A lone tryptophan sits among arginines, aspartates and a leucine at this largely helical binding site. The target is a transcriptional regulator with an XRE-family HTH domain from *Sphingomonas endophytica*, possibly just one domain of that protein.

Target sequence: MKEQAEFADWADFPARLRLARRQLGLNQTDFAAIGSVSLNSQGKYEAGLTEPSASYFASLAAAGVDVHWLLTGQRSAGALDEDLSIVVDAIAPLSGDQRAAILAVIHAFAS

Starting nanobody: DVQLQASGGGSVQAGGSLRLSCVASQNVLRYGENGWYRQVPGSQRERVALIYGDETDYAGSVEGRFTISRDNAKNSIYLQMNNLKPEDSAVYYCRANSGGQYWGQGTQVTVSS

Structure prediction before any mutation:
């Protein structure tokens, strides 16, 4: 019961890091360069053997990697472009039923 | 509110196959990070497979044998489990990480030697 509430999203960090690299189409050498670390360090991060420094995450964020997602598993809500920010602002005051209708349309386009 | 229903578990002999399904009551499996986890009593829940966008990742113990997939039209994710081993016996849970964290109630997989 309570072990589920204690499952830390950090345990999935190595997997998320590998996913982030693959989404960019990069091998470990090129991704390590983005994070300003050696290939050896990158390999250890992806295997879950060591934890990266804050500067590594800063370098990844500067390159457009969603560090919030890497750390928590939740996609960052910040740093939206203007069009996306306008959509969020338009949806925010809507009722749950109105939001559900909009999500159904969005899901139809994202098939 | 949001409900994830996992199914497809059962008993099978080693070398067999099973396909797990997870259906959401709301559209929480289309976006974000989704996955399958498993737990043996007395142990912590462990990650088996993740899917995020078009990319997947697997625990080393299941790579090459298990395949995670998503069907956005059915608001479902699946886990195809081939060449099952007794070590794969566990309760399997699906998880959605989209606007919040949601867990299925689990489906038992039992692999006998």
């Amino acid at each position: 019961m309570k072990e589920q509430a204690e499952f830390a999203d950090w345990a999935d960090f190595p997997a998320r890091l590998r996913l982030a690299r693959r989404q960019l189409g990069l091998n470990q050498t090129d991704f390590a360069a983005i994070g300003s670390v050696s290939l050896n360090s990158q390999g250890k991060y992806e295997a879950g053997l060591t934890e990266p420094s804050a500067s590594y995450f800063a370098s990844l964020a500067a390159a457009g990697v969603d560090v919030h997602w890497l750390l928590t598993g939740q996609r960052s809500a910040g740093a939206l472009d203007e069009d996306l920010s306008i959509v969020v602002d338009a949806i925010a005051p809507l009722s749950g039923d109105q939001r559900a209708a909009i999500l159904a349309v969005i899901h139809a386009f994202a098939s | 509110d949001v409900q994830l229903q996992a199914s497809g578990g059962g008993s099978v002999q080693a070398g067999g196959s099973l396909r797990l399904s997870c259906v959401a009551s709301q559209n929480v499996l289309r976006y974000g990070e989704n996955g399958w986890y498993r737990q043996v009593p007395g142990s912590q829940r462990e990650r088996v497979a993740l899917i995020y966008g078009d990319e997947t990742d697997y625990a080393g113990s299941v790579e090459g044998r298990f395949t995670i997939s998503r069907d956005n039209a059915k608001n479902s994710i699946y886990l195809q489990m081939n060449n099952l081993k007794p070590e794969d016996s566990a309760v399997y849970y699906c998880r959605a990480n989209s606007g919040g964290q949601y867990w299925g109630q689990g489906t038992q997989v039992t692999v006998s030697s």

The structures here are models, and every effect on binding is computed rather than measured. Nanobody residues are numbered sequentially, not by an antibody scheme. Each candidate is built from the best design so far, and all mutations are in the binder.

## Position 50

The first candidate carries L50->Y, replacing a CDR2 leucine that rests against the target's L19. Would this be a step backward?

Yes, predicted binding worsens sharply, and no reliable pose emerges. Leucine against leucine is a natural hydrophobic match, and the larger, stiffer tyrosine may not fit the same space.

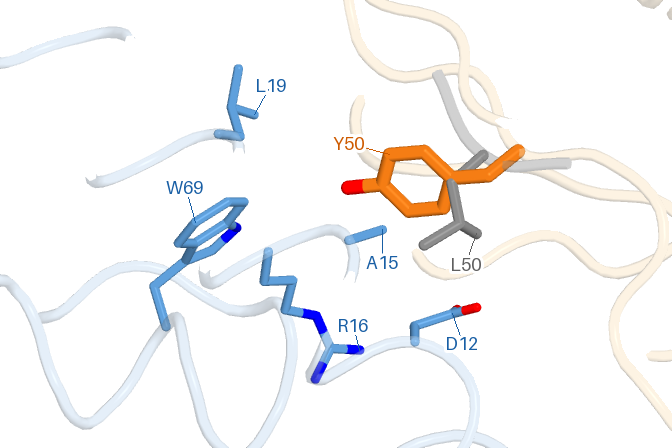
L50->Y near target L19 and W69, with the old side chain gray, the new one orange and target residues blue. Here and below, any dashes link polar atoms that lie close in one sampled model; the description keeps to bonds found in a majority of the models.

## Position 95

R95 in CDR3 forms salt bridges with target D9 and D12, while lying near the like-charged R16. Which better describes the R95->Y variant: a stronger binder than the starting design, or a weaker one?

A much weaker one, by prediction. The complex cannot be modelled with confidence, but a neutral ring presumably leaves the aspartates without their positive partner.

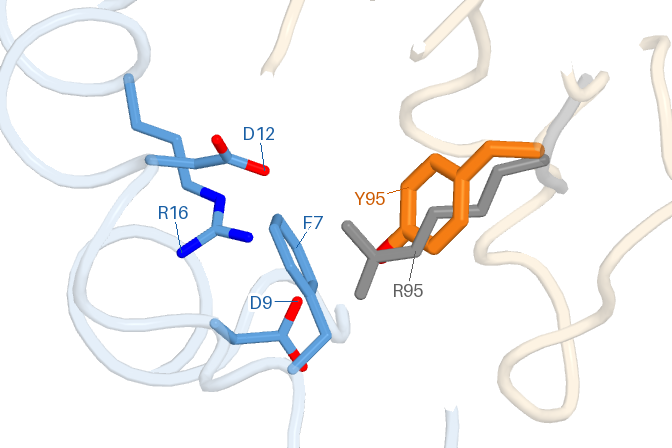
R95->Y, laid onto the earlier pose, near target D9, D12 and R16.

## Positions 30, 50 and 97

R30->P/L50->K/N97->S alters every CDR. R30 contacts target H107, L50 contacts L19, and N97 hydrogen-bonds to Q74 and the backbone of G73. Is this variant a stronger or weaker binder?

It is predicted to be far weaker, with no dependable pose. Proline constrains a loop, lysine brings charge to a hydrophobic contact, and serine shortens a polar side chain. Any of these could be responsible.

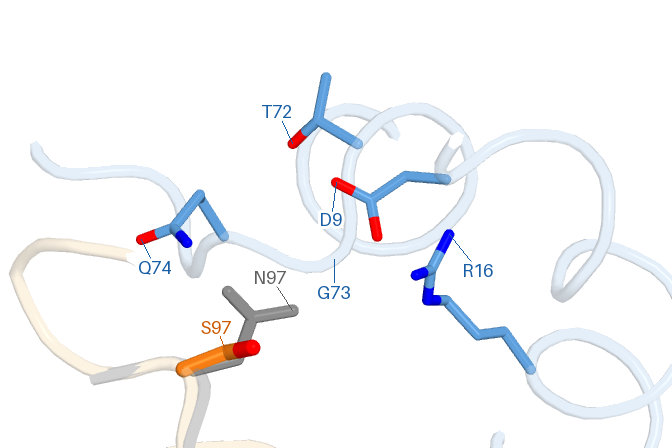
N97->S, laid onto the earlier pose, beside target G73 and Q74.

## Position 57

D57 in CDR2 lies against target A15 and L19 and forms salt bridges with R18 and R22. Does the D57->E variant bind less well?

Yes, much less well in the prediction, and its placement is uncertain. Glutamate keeps the charge but adds a methylene group, suggesting that the acid's exact reach matters here.

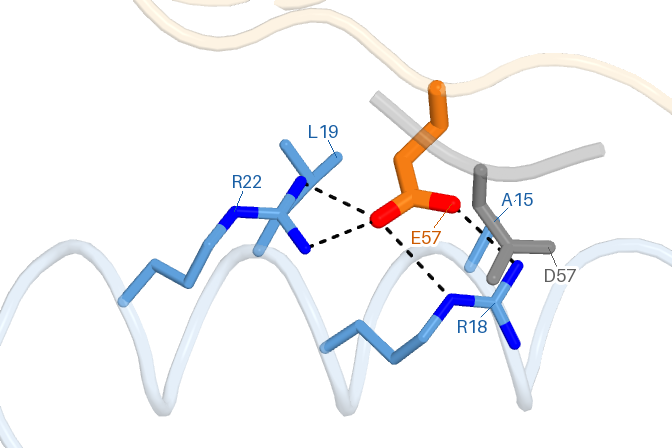
D57->E among target A15, R18, L19 and R22.

## Positions 33, 57 and 97

E33->R/D57->A/N97->R replaces CDR1's E33, which pairs with target R16 and hydrogen-bonds to W69. It also removes D57 from R18 and R22, and N97 from G73 and Q74. Would this set the binder back?

Yes, the predicted loss is large, and no convincing pose remains. Trading away acids and adding arginines probably suits this arginine-rich surface poorly, though the individual effects cannot be separated.

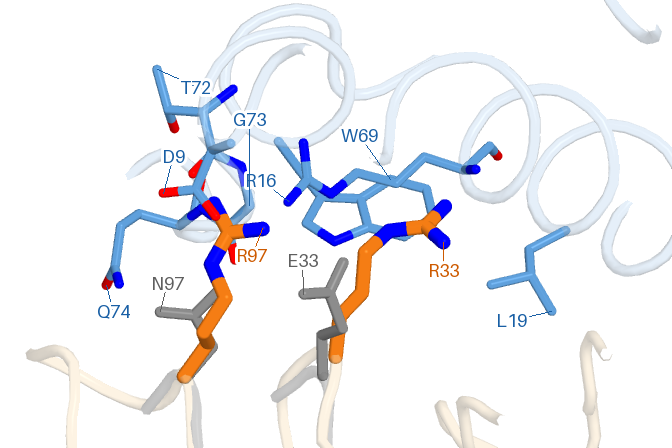
E33->R and N97->R, laid onto the earlier pose, near target R16, W69, G73 and Q74.

## Position 31

Y31 in CDR1 only grazes target I106 and H107. Which better describes the Y31->T variant: a stronger binder or a weaker one?

A stronger one, as modelled, and it becomes the best design so far. T31 has no persistent target contact, but framework residue R47 gains a hydrogen bond to the backbone of target A11. Shedding a bulky, little-used ring may let the nanobody settle better.

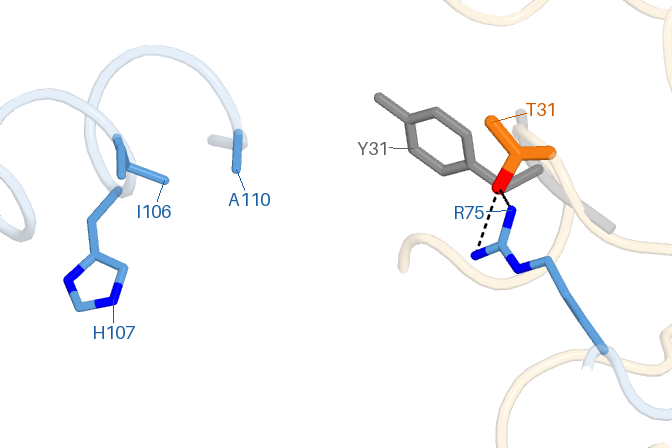
Y31->T near target R75, I106 and H107.

## Position 30

With T31 in place, CDR1's R30 has no stable contact with the target. Is the R30->F variant stronger or weaker than the best design so far?

Its computed binding is weaker. F30 finds no partner either, and the binder's R47 stops packing against target D12. The local contacts do not explain the decline.

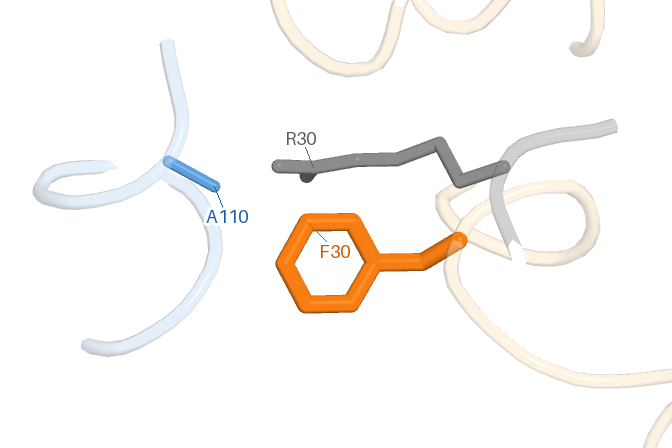
R30->F with target A110.

## Positions 33, 50 and 100

E33->K/L50->N/G100->M replaces the binder's partners for target R16, W69 and L19, plus a CDR3 glycine whose backbone hydrogen-bonds to Q74. Does this candidate bind less well?

Yes, predicted binding falls steeply, leaving no trustworthy pose. Charge reversal beside R16, a polar group against L19 and a less flexible loop are all plausible causes.

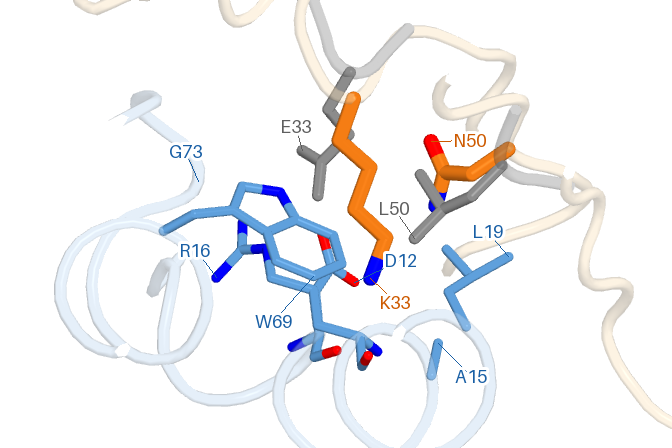
E33->K and L50->N, laid onto the earlier pose, near target R16, L19 and W69.

## Position 53

G53 in CDR2 makes no lasting contact with the target. Would G53->L be a step backward?

No, it is a predicted step forward and is kept. L53 packs against target Q23, taking over that contact from the binder's Y52, while T31 gains a backbone hydrogen bond to target R75. A side chain here may help seat the loops.

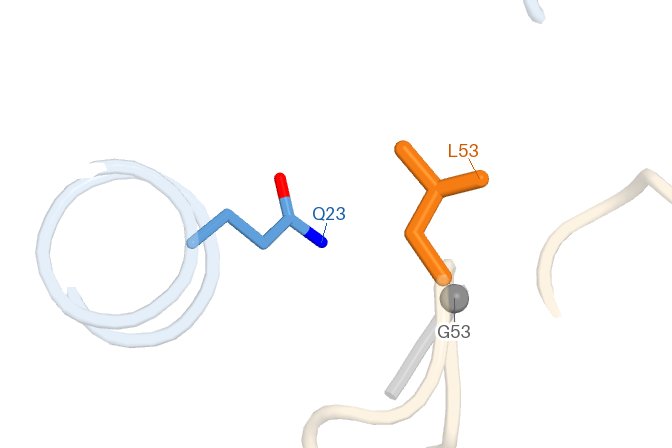
G53->L beside target Q23, with the old binder laid onto the new pose.

## Position 98

S98 in CDR3 just brushes target Q74. Which better describes the S98->A variant: a stronger binder or a weaker one?

Neither; its predicted binding is about the same, and the mutation is not adopted here. Alanine touches Q74 just as lightly, so the serine hydroxyl seems to contribute little.

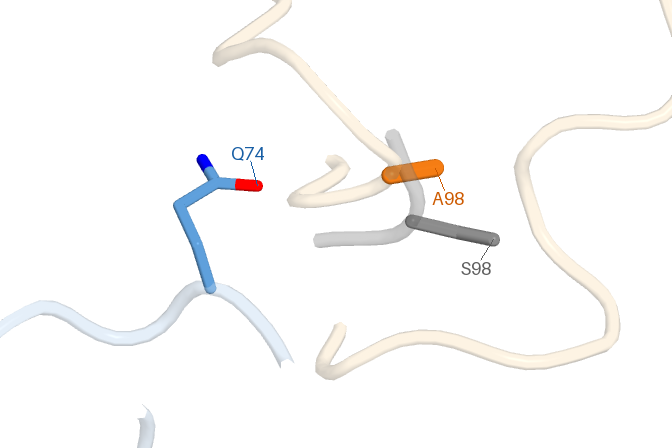
S98->A beside target Q74.

## Position 57 again

D57->S substitutes a small, neutral side chain for the acid that bridges target R18 and R22. Is this variant stronger or weaker?

Far weaker, according to the model. S57 hydrogen-bonds to R18 and still contacts L19, and the binder's E55 picks up a salt bridge with R22. However, the hydrogen bonds from binder T56 to R22 and from R47 to A11 disappear. Together with the glutamate result, this suggests that both charge and length matter.

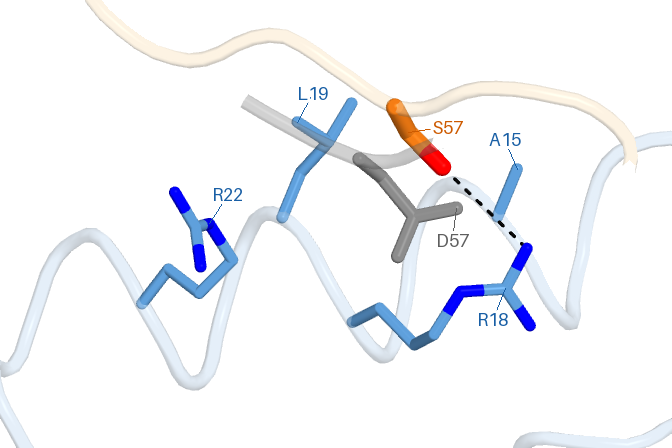
D57->S near target R18, L19 and R22.

## Positions 29, 32 and 98

In L29->F/G32->H/S98->A, the CDR1 residues being replaced do little: L29 has no regular target contact, and G32 skims R75. S98 skims Q74. Does this candidate bind less well than the best design so far?

No, it is predicted to bind better, and all three mutations carry forward. H32 packs against target R75, F29 stays out of contact, and A98 still skims Q74, while the binder's N97 loses its hydrogen bond to Q74. The histidine contact is a plausible contributor and S98->A alone was neutral, but neither CDR1 mutation is tested separately.

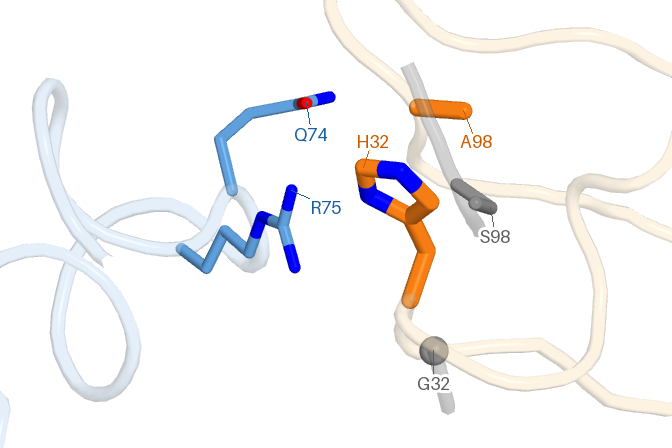
G32->H and S98->A beside target Q74 and R75.

## Position 33

E33 pairs with target R16 and hydrogen-bonds to W69, but it also sits close to the like-charged D9 and D12. Would E33->Y be a step backward?

Yes, a large one in predicted binding. Y33 hydrogen-bonds to D12 and packs against R16, W69 and G73, but the salt bridge and the W69 hydrogen bond are gone. The binder's Y52 also loses its backbone hydrogen bond to target Q23. Added packing apparently cannot replace the acid, which fits the poor showing of candidates containing R33 or K33.

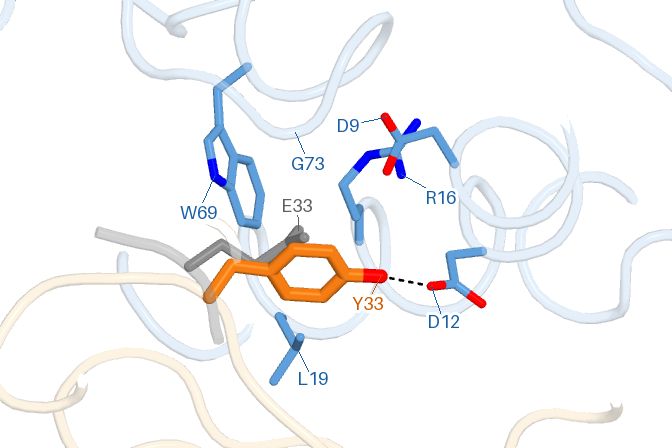
E33->Y among target D12, R16, W69 and G73.

## Position 97

N97 now rests against target G73 and Q74 and hydrogen-bonds to the G73 backbone. Which better describes the N97->G variant: a stronger binder or a weaker one?

A weaker one, as computed. G97 makes a backbone hydrogen bond to Q74, but the G73 contacts vanish, as do the salt bridges from binder R95 to target D9 and D12. The asparagine may hold CDR3 where R95 can reach them.

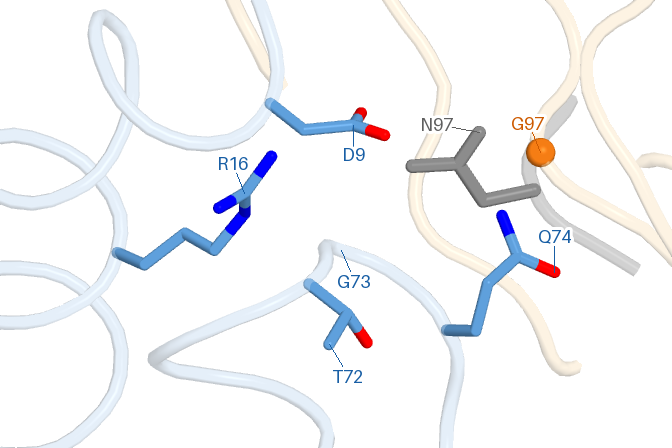
N97->G near target D9, G73 and Q74.

## Position 95 again

R95->K swaps one base for another at the residue that pairs with target D9 and D12. Is this variant stronger or weaker?

Neither; it is predicted to be about on par, and arginine stays. Lysine keeps the same salt bridges and the same proximity to R16. Set beside the tyrosine result, this points to positive charge on a long, flexible side chain as the requirement.

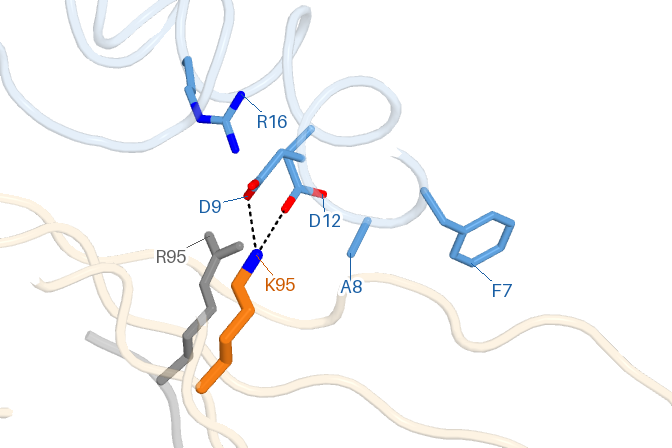
R95->K near target D9, D12 and R16.

## Position 53 again

In the best design so far, L53 has only a glancing contact with target Q23. Does the L53->Q variant bind less well?

No, about as well in the prediction, and leucine is retained. Q53 packs against Q23, and the binder's D57 adds packing against target R18. Since polar and hydrophobic residues perform alike, the advantage over glycine may come from size or backbone shape.

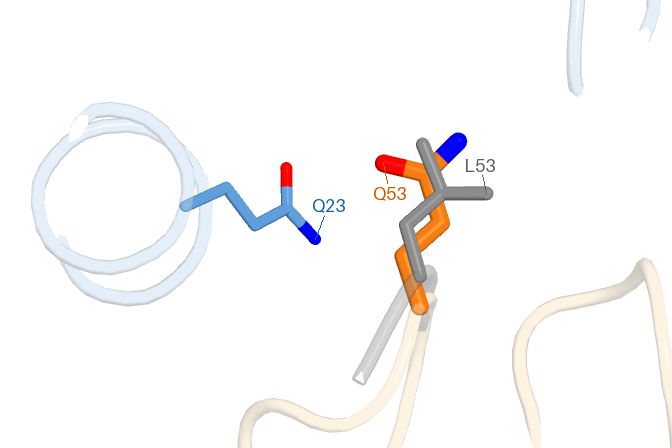
L53->Q beside target Q23.

## What the target favors

The best design overall carries L29->F/Y31->T/G32->H/G53->L/S98->A. It is predicted to bind far better than the starting nanobody, with moderate confidence in the modelled interface.

Final sequence: DVQLQASGGGSVQAGGSLRLSCVASQNVFRTHENGWYRQVPGSQRERVALIYLDETDYAGSVEGRFTISRDNAKNSIYLQMNNLKPEDSAVYYCRANAGGQYWGQGTQVTVSS

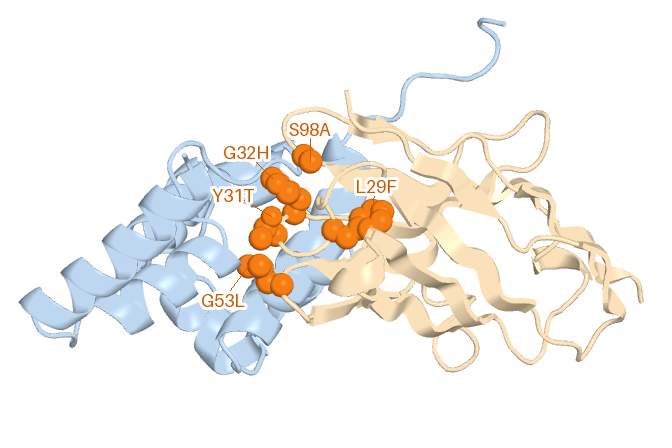
The final complex, with the target pale blue, the binder pale orange and side chains that differ from the start as orange spheres.

The predictions favor a binder that matches the target's charges precisely. That means glutamate at binder position 33 for R16 and W69, aspartate at 57 for R18 and R22, and arginine or lysine at 95 for D9 and D12. Leucine at 50 suits target L19, and asparagine at 97 suits the G73 loop. The binder's framework also contributes, with Y37 and W103 against F7 and R47 paired with D12, though these positions are never varied.

The predicted gains come at the rim: threonine in place of tyrosine at 31, leucine or glutamine at 53 beside target Q23, and possibly histidine at 32 against R75. Arginine fares better than phenylalanine at 30, and in the final model it pairs with target E82.

The predictions argue against tyrosine at 33, 50 or 95, against lengthening or neutralizing D57, and against glycine at 97. Even where such a swap forms new contacts, they do not appear to make up for those it displaces.